# Side-chain changes in a minibinder against an Opitutaceae thioesterase

The target is a thioesterase from unclassified Opitutaceae, possibly a single domain of the protein.

Target sequence: MDVNRHANNIVYLRWVQDAAISHWRAAVDRATADAIAWVVARHEIDYKKPAFAGDVLVVRTWVEAMSAVTSERHCAIFRESDGQLLAQVRTVWCAVNPATGRPRRLPAGLDGTFVKVTSG

Starting minibinder: EPHDIRIRILADSLELIFSFDSPEQARRALDQFRDAFEQYAERPGSFRFEVEDDELRFTELLQ

Predicted starting complex, target first:
């Protein structure tokens, strides 16, 4: 039971995860997806405005940079009806081997898949 | 390029909406997306899956 029916701050993390999952699965094949698990090392969230029941949100996500074992992902969350920015999120994801939980190196070429480079 | 998803907030659920270039692409994505989202589900059976035209819609029940 929510007093004001505001989305709580934990739900923003779910939206970030949902967007990241869909981006990841849209961009890589099953073999790559099965070989890599992602764990969050850090979230930074700026809350601008609340989200309410009845809203439709656009969660826009992109990868700003990748290292050998990390991905720096950004999300901007908007309310579709009025275009208001509701939150900005920066997340550092660490790639791990799902069997061992240890950090693992990302396959070569993923930065070209996720970090867009404008071609001449 | 940024990747966008749409989320509709309902009283006791979220509806995730993924858009594709064609209905064929949406249908091919269904199993991969279902597998991925079930990996992170807190409650089994909390998702409903639907393909309509070039959209894939997942409804996730909130706690």
């Amino acid at each position: 039971m929510d007093v004001n029916r505001h989305a709580n701050n934990i739900v923003y993390l779910r939206w970030v995860q949902d967007a990241a999952i869909s981006h990841w699965r849209a961009a890589v094949d099953r073999a790559t997806a099965d070989a890599i698990a992602w764990v969050v090392a850090r979230h930074e969230i700026d809350y601008k405005k609340p989200a309410f029941a009845g809203d439709v949100l656009v969660v826009r996500t992109w990868v700003e940079a990748m290292s050998a074992v990390t991905s720096e992902r950004h999300c901007a969350i908007f309310r579709e009806s009025d275009g208001q920015l509701l939150a900005q999120v920066r997340t550092v994801w660490c790639a791990v081997n799902p069997a061992t939980g240890r950090p693992r190196r990302l396959p070569a070429g993923l930065d070209g898949t996720f970090v867009k480079v404008t071609s001449g | 390029e940024p990747h966008d998803i749409r989320i509709r907030i309902l009283a006791d659920s979220l509806e995730l909406i993924f858009s594709f270039d064609s209905p064929e692409q949406a249908r091919r994505a269904l199993d991969q997306f279902r597998d991925a989202f079930e990996q992170y589900a807190e409650r089994p059976g909390s998702f409903r899956f639907e393909v309509e035209d070039d959209e894939l819609r997942f409804t996730e029940l909130l706690q």

All structures and binding outcomes described here are computed, not measured.

## E60D

E60D is predicted to bind far worse than the starting design, which remains the working design. Glu60, on the binder's fourth strand, forms a salt bridge with target Arg14 while lying near the like-charged Asp18. Aspartate keeps the charge but is one carbon shorter, so it may struggle to reach the arginine. The variant cannot be placed reliably on the target, leaving this explanation unconfirmed.

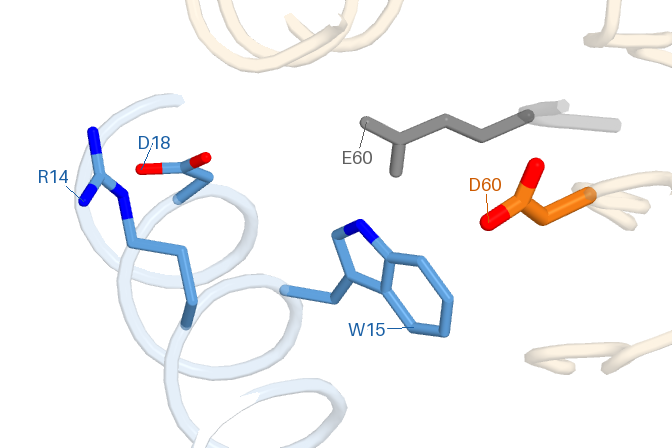
E60D beside target Arg14, Trp15 and Asp18, with the old side chain in gray, the new one in orange and target residues in blue. Throughout, dashed lines are the polar contacts of just the one model drawn; some don't hold up in repeat predictions, and the text doesn't count them.

## P2V+R6V+I9K

This variant comes out far behind in the prediction and is set aside. Binder Pro2 rests against target Arg60, while on the first strand Arg6 pairs with target Glu80 and Ile9 nestles among Trp15, Phe52, Ala53 and Leu57. Valine cannot form the salt bridge, and lysine brings a charge to a largely nonpolar patch. Either could be costly, but no dependable complex emerges.

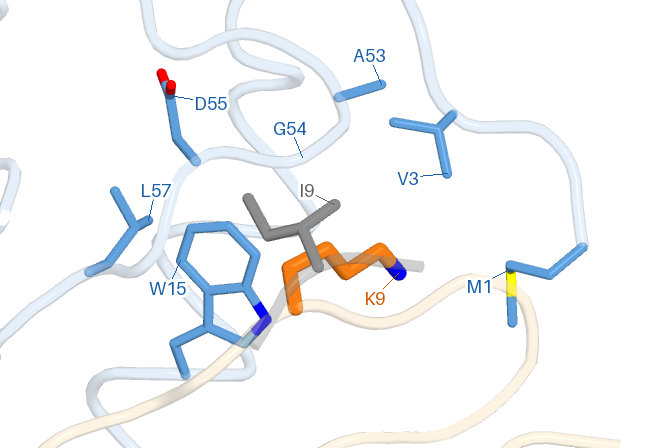
I9K with target residues including Trp15, Ala53 and Leu57.

## Y40A

With Y40A, the binder is predicted to bind worse, so tyrosine stays. Tyr40 extends from the binder's helix to lie against target Ile21. The variant's position on the target is uncertain, but alanine's methyl group probably cannot cover the nonpolar surface that the ring does.

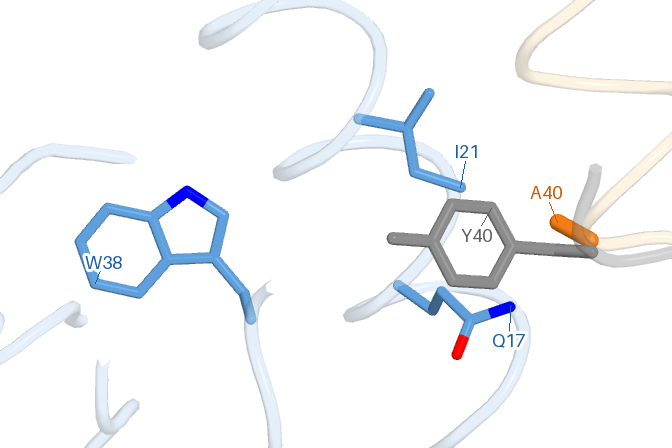
Y40A, overlaid on the earlier pose, with target Gln17, Ile21 and Trp38.

## R6M+R8T

The prediction puts R6M+R8T far behind, and both arginines are kept. These first-strand residues of the binder lean on target Val56, with Arg6 also bridging to Glu80. The changes remove positive charge beside a target strand flanked by acidic residues, a plausible cost. With no clear binding arrangement, their effects cannot be separated.

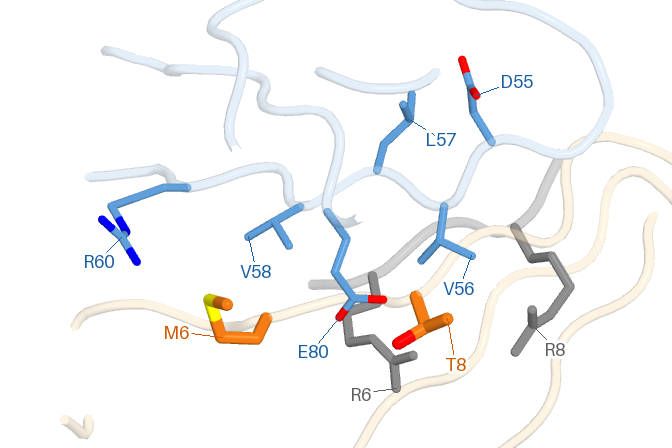
R6M+R8T, overlaid on the earlier pose, with target Asp55, Val56 and Glu80.

## I5E+F18I+Q32E

Predicted to bind far worse, this variant is also discarded. Binder Ile5 sits against target Asp18, Ala19 and Val59, Phe18 on the second strand meets target Ser22, and helical Gln32 only grazes target Arg25 and Arg30. Glutamate at position 5 would put a negative charge next to Asp18, and isoleucine at 18 has less reach than phenylalanine. The complex is too uncertain to show which change matters.

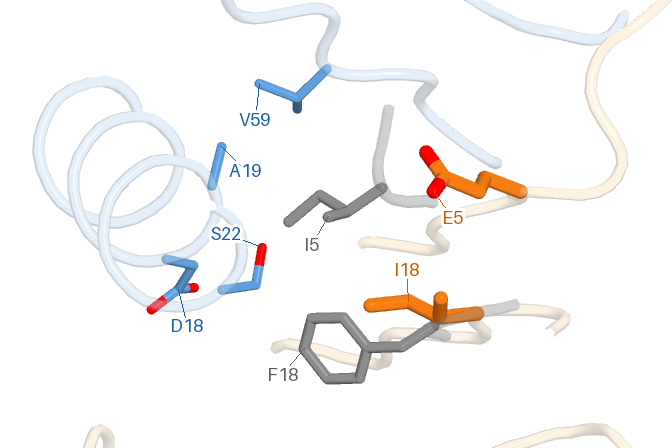
I5E and F18I, overlaid on the earlier pose, with target Asp18, Ala19, Ser22 and Val59.

## H3N+I5H

H3N+I5H falls far behind in the prediction, leaving the working design unchanged. Binder His3 hydrogen-bonds to target Ser22 and the backbone of His23, and its own backbone pairs with Thr61. Asparagine can hydrogen-bond but lacks the ring, while histidine at position 5 brings polar atoms against target Ala19 and Val59. Both are possible liabilities in a variant that has no trustworthy placement.

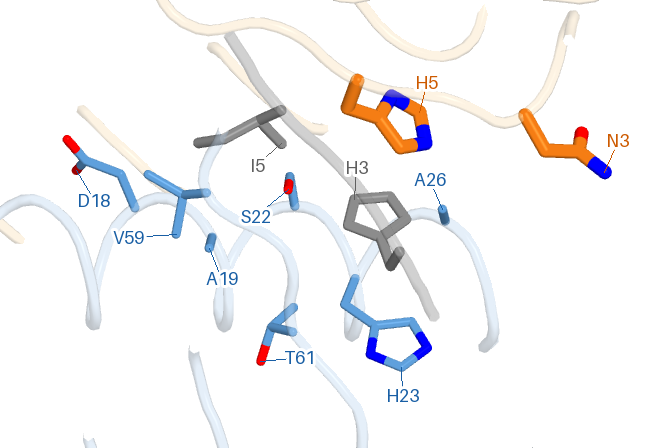
H3N+I5H, overlaid on the earlier pose, with target Asp18, Ser22, His23 and Val59.

## I5F+I9L

I5F+I9L is predicted to bind better and becomes the working design. Binder Phe5 retains isoleucine's contacts with target Asp18, Ala19 and Val59, perhaps filling the space more fully. Leu9 still meets target Trp15, Phe52 and Leu57 but trades Ala53 for Ala51. Both keep their backbone hydrogen bonds to the target, although binder His3 loses its bond to the His23 backbone. The gain belongs to the pair.

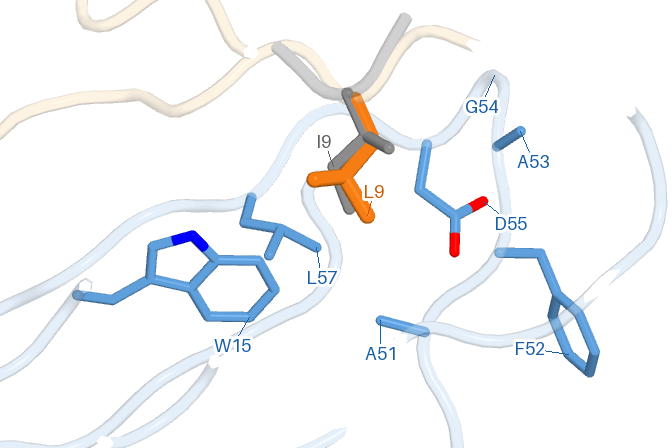
I9L with target residues including Trp15, Ala51, Phe52 and Leu57.

## A36S+F37K

This pair comes out far behind the new working design in the prediction and is dropped. On the binder's helix, Ala36 touches target Arg25, and Phe37 covers Asp18, Ile21 and Ser22. Serine adds polarity, and lysine, though it could pair with Asp18, lacks the ring's flat surface. No reliable complex is obtained, so lost packing is only an inference.

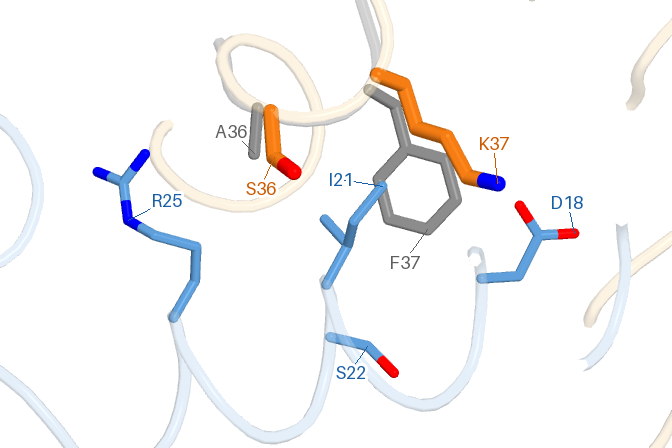
A36S+F37K, overlaid on the earlier pose, with target Asp18, Ile21, Ser22 and Arg25.

## F37W

On its own, F37W is predicted to bind far worse, and phenylalanine is retained. Tryptophan preserves the aromatic character, yet the binder no longer settles convincingly on the target. The space beside target Asp18, Ile21 and Ser22 may suit a single ring and be too tight for the larger indole.

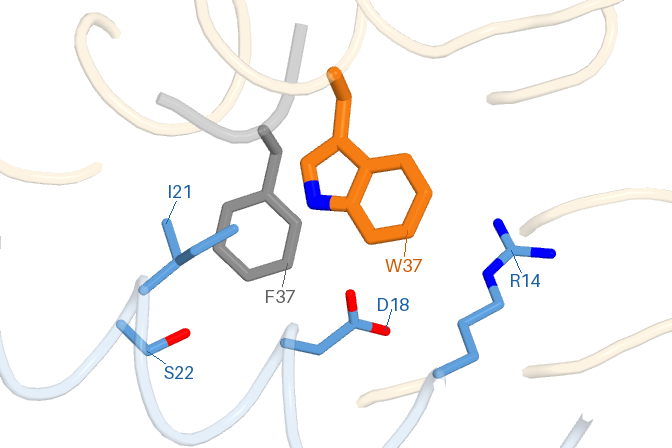
F37W with target Arg14, Asp18, Ile21 and Ser22.

## Q32S

Q32S comes out ahead in the prediction and is carried forward. In the working design, Gln32 of the binder's helix lies against target Arg25 and hydrogen-bonds to it through the backbone. Ser32 makes a hydrogen bond with its side chain. A short hydroxyl-bearing residue may hold the arginine with less loss of flexibility than a long glutamine.

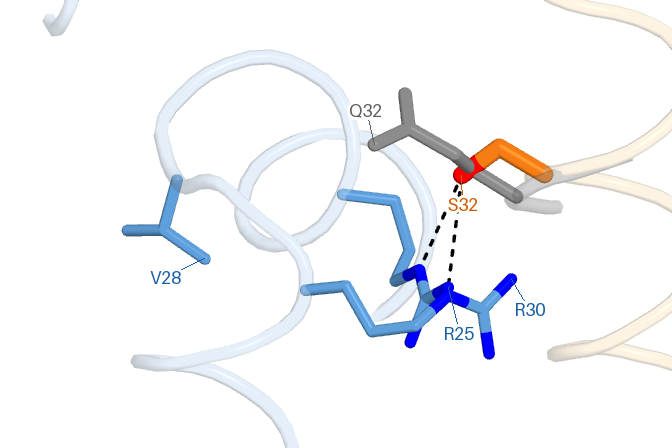
Q32S with target Arg25, Val28 and Arg30.

## P2T+I7L

The variant carrying P2T+I7L is predicted to bind better and takes over as the working design. Binder Thr2 keeps proline's contact with target Arg60 and adds Trp62. Leu7 remains against target Trp15 and Leu57 but leaves Val59. Elsewhere, binder His3 regains its bond to the His23 backbone and Arg6 its salt bridge to Glu80. The first strand may sit more comfortably, though neither change can be credited alone.

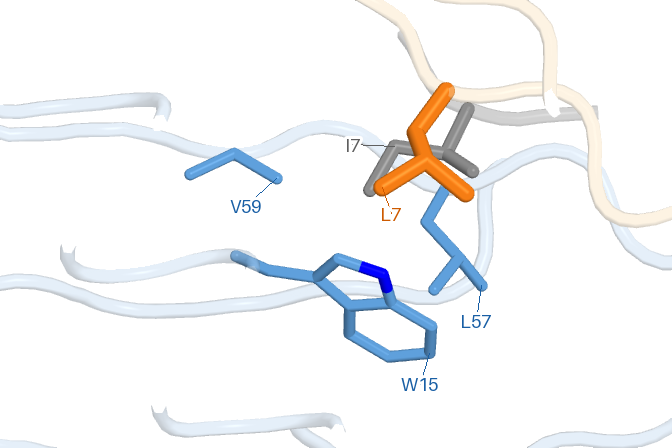
I7L with target Trp15, Leu57 and Val59.

## H3F+F33I+Q39R

This combination is predicted to bind worse and is not adopted. Binder Phe3 reaches target Ala26 but cannot make histidine's side-chain hydrogen bonds to Ser22 and His23. On the helix, Ile33 keeps only Ser22, where phenylalanine also covered target Arg25 and Ala26. Arg39 forms a new salt bridge with target Asp34, albeit near the like-charged Arg25. The lost bonds and packing seem to outweigh the gains.

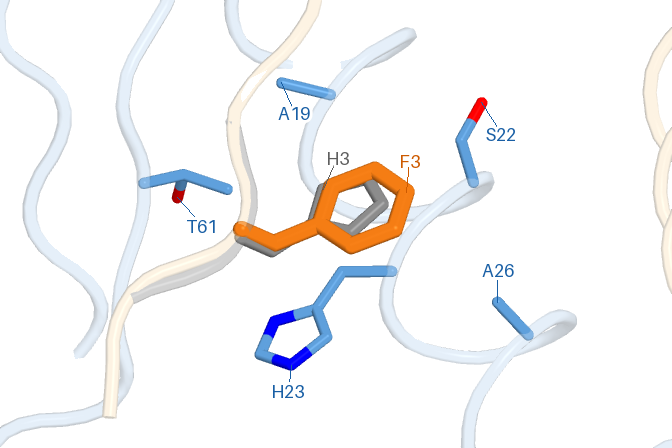
H3F with target residues including Ser22, His23, Ala26 and Thr61.

## A11E+A41R

A11E+A41R comes out about level in the prediction, so the working design stands. Both binder loop alanines had little or no contact with the target. Glu11 now forms a salt bridge with target Arg5, and Arg41 forms one with Asp18 while crowding the positive Arg14. Repulsion and the cost of taking charges out of water may cancel the benefit.

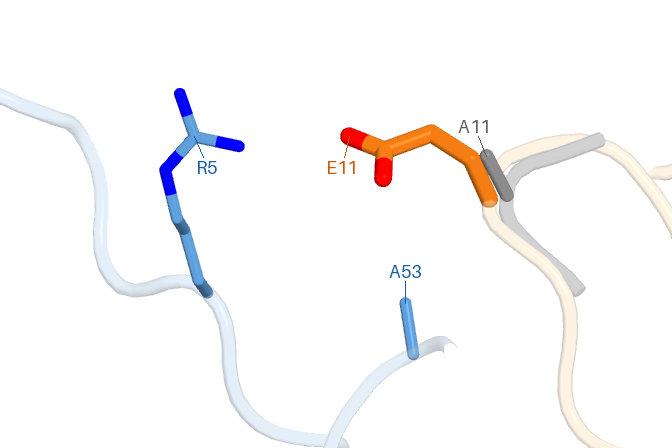
A11E with target Arg5 and Ala53.

## E1N+A36G

The prediction places E1N+A36G ahead, and both changes are kept. At the binder's terminus, Asn1 only brushes the target, as glutamate did, and Gly36 has less contact with target Arg25 than alanine had. These contacts hardly explain the gain. Losing the methyl group may let the helix shift, since binder Phe37 regains contact with target Ser22 and Tyr40 now hydrogen-bonds to the backbone of Trp38.

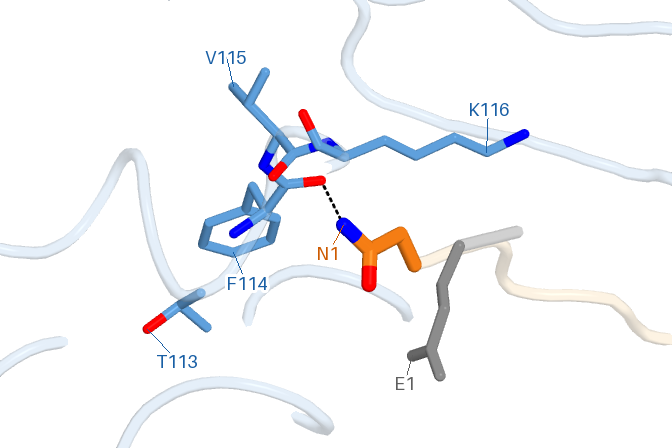
E1N with target Thr113, Phe114, Val115 and Lys116.

## L9E+A11Y+Q39R

Together, these changes are predicted to bind better and give the next working design. Binder Glu9 gives up contact with target Ala51, Phe52 and Ala53 and a backbone bond to Asp55, but meets Met1 and hydrogen-bonds to Trp15. Tyr11 finds no lasting partner. Arg39, though near target Arg25, hydrogen-bonds to the backbone of Asp34 and Ile36 and lies against Ala37 and Pro98. These polar bonds may drive the gain, but Q39R also appeared in a variant that fell behind, and no change is isolated.

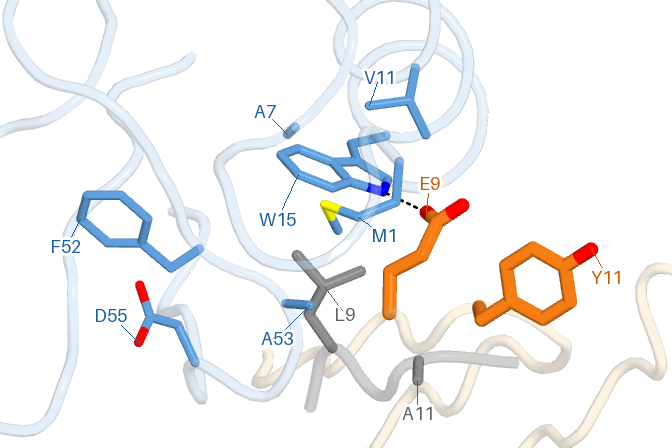
L9E and A11Y with target residues including Met1, Trp15, Phe52 and Ala53.

## E9L+L14T+F37W

This variant lands far behind in the prediction, without a credible complex, and is rejected. Leucine at binder position 9 cannot hydrogen-bond to target Trp15, though earlier working designs accommodated it. Leu14, on the second strand, only skims target Arg14, Trp15 and Asp18. F37W was very costly alone and could account for the result, so little is learned about the other changes.

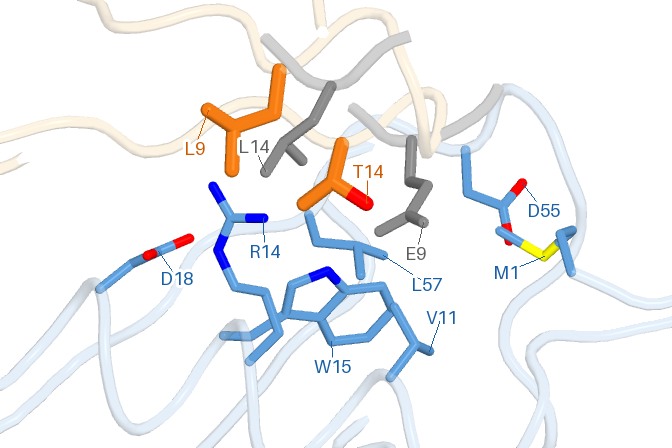
E9L and L14T, overlaid on the earlier pose, with target residues including Met1, Arg14, Trp15 and Asp18.

## D35E+F37W

D35E+F37W is likewise predicted to bind far worse and is not kept. Asp35, on the binder's helix, pairs with target Arg30 close to the like-charged Asp34, and glutamate would extend that charge. The placement is again unreliable, and the tryptophan beside target Ile21 probably masks any effect of the longer acid.

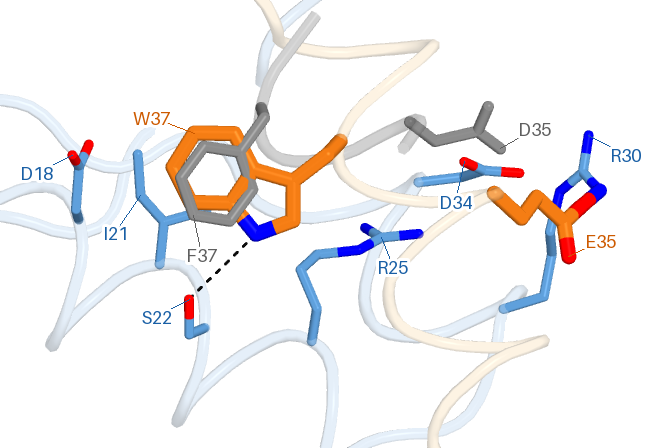
D35E+F37W with target residues including Ile21, Arg25, Arg30 and Asp34.

## L16F

L16F comes out far behind in the prediction, so leucine remains. Either side chain on the binder's second strand touches target Asp18, but with phenylalanine, binder Glu9 loses its hydrogen bond to Trp15 and Arg39 its contact with Ala37. The bulkier ring may disturb the binder's seating, although these losses seem small for so large a drop.

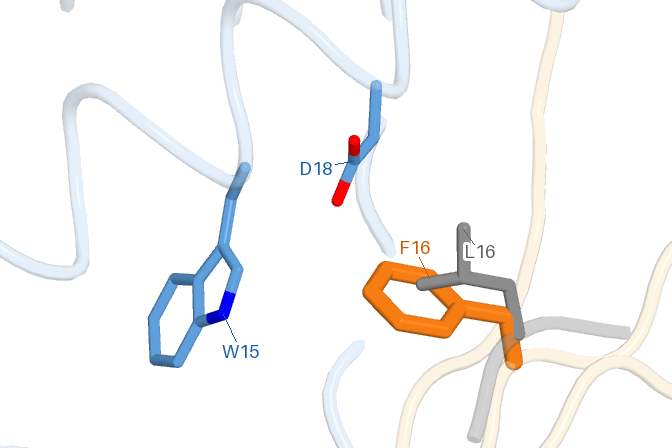
L16F with target Trp15 and Asp18.

## The resulting design and what the target favors

The best design overall carries E1N+P2T+I5F+I7L+I9E+A11Y+Q32S+A36G+Q39R. It is predicted to bind far better than the start, with a confidently modelled interface.

Final sequence: NTHDFRLRELYDSLELIFSFDSPEQARRALDSFRDGFERYAERPGSFRFEVEDDELRFTELLQ

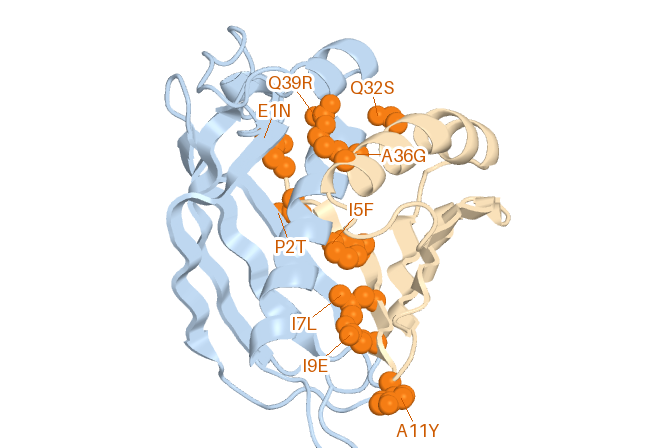
The final complex, with the target in pale blue, the binder in pale orange and side chains that differ from the start as orange spheres.

The predictions favor a binder whose first strand pairs, backbone to backbone, with the target from Gly54 to Thr61. Along that strand they favor hydrogen-bonding histidine at position 3, a nonpolar residue such as phenylalanine at 5, and leucine or isoleucine at 7. Position 9 accepts an aliphatic residue or a glutamate that bonds to target Trp15. Variants that lose Arg6, put lysine at 9 or make position 5 polar fare poorly, though always alongside other changes.

Against the target helix running through Asp18, Ile21, Ser22 and Arg25, the favored binder residues are Leu16, Phe18, Phe33, Phe37 and Tyr40, with little bulk at 36. Around this core, Ser32 bonds to target Arg25, Arg39 reaches the backbone of Asp34 and Ile36, and Glu60 pairs with Arg14.

The clearest changes to avoid are those of size: enlarging Leu16 to phenylalanine or Phe37 to tryptophan, and shortening Tyr40 to alanine or Glu60 to aspartate. Extra salt bridges from the binder's loops bring no predicted gain where tried, so the predictions favor side chains that fit closely over simply adding contacts.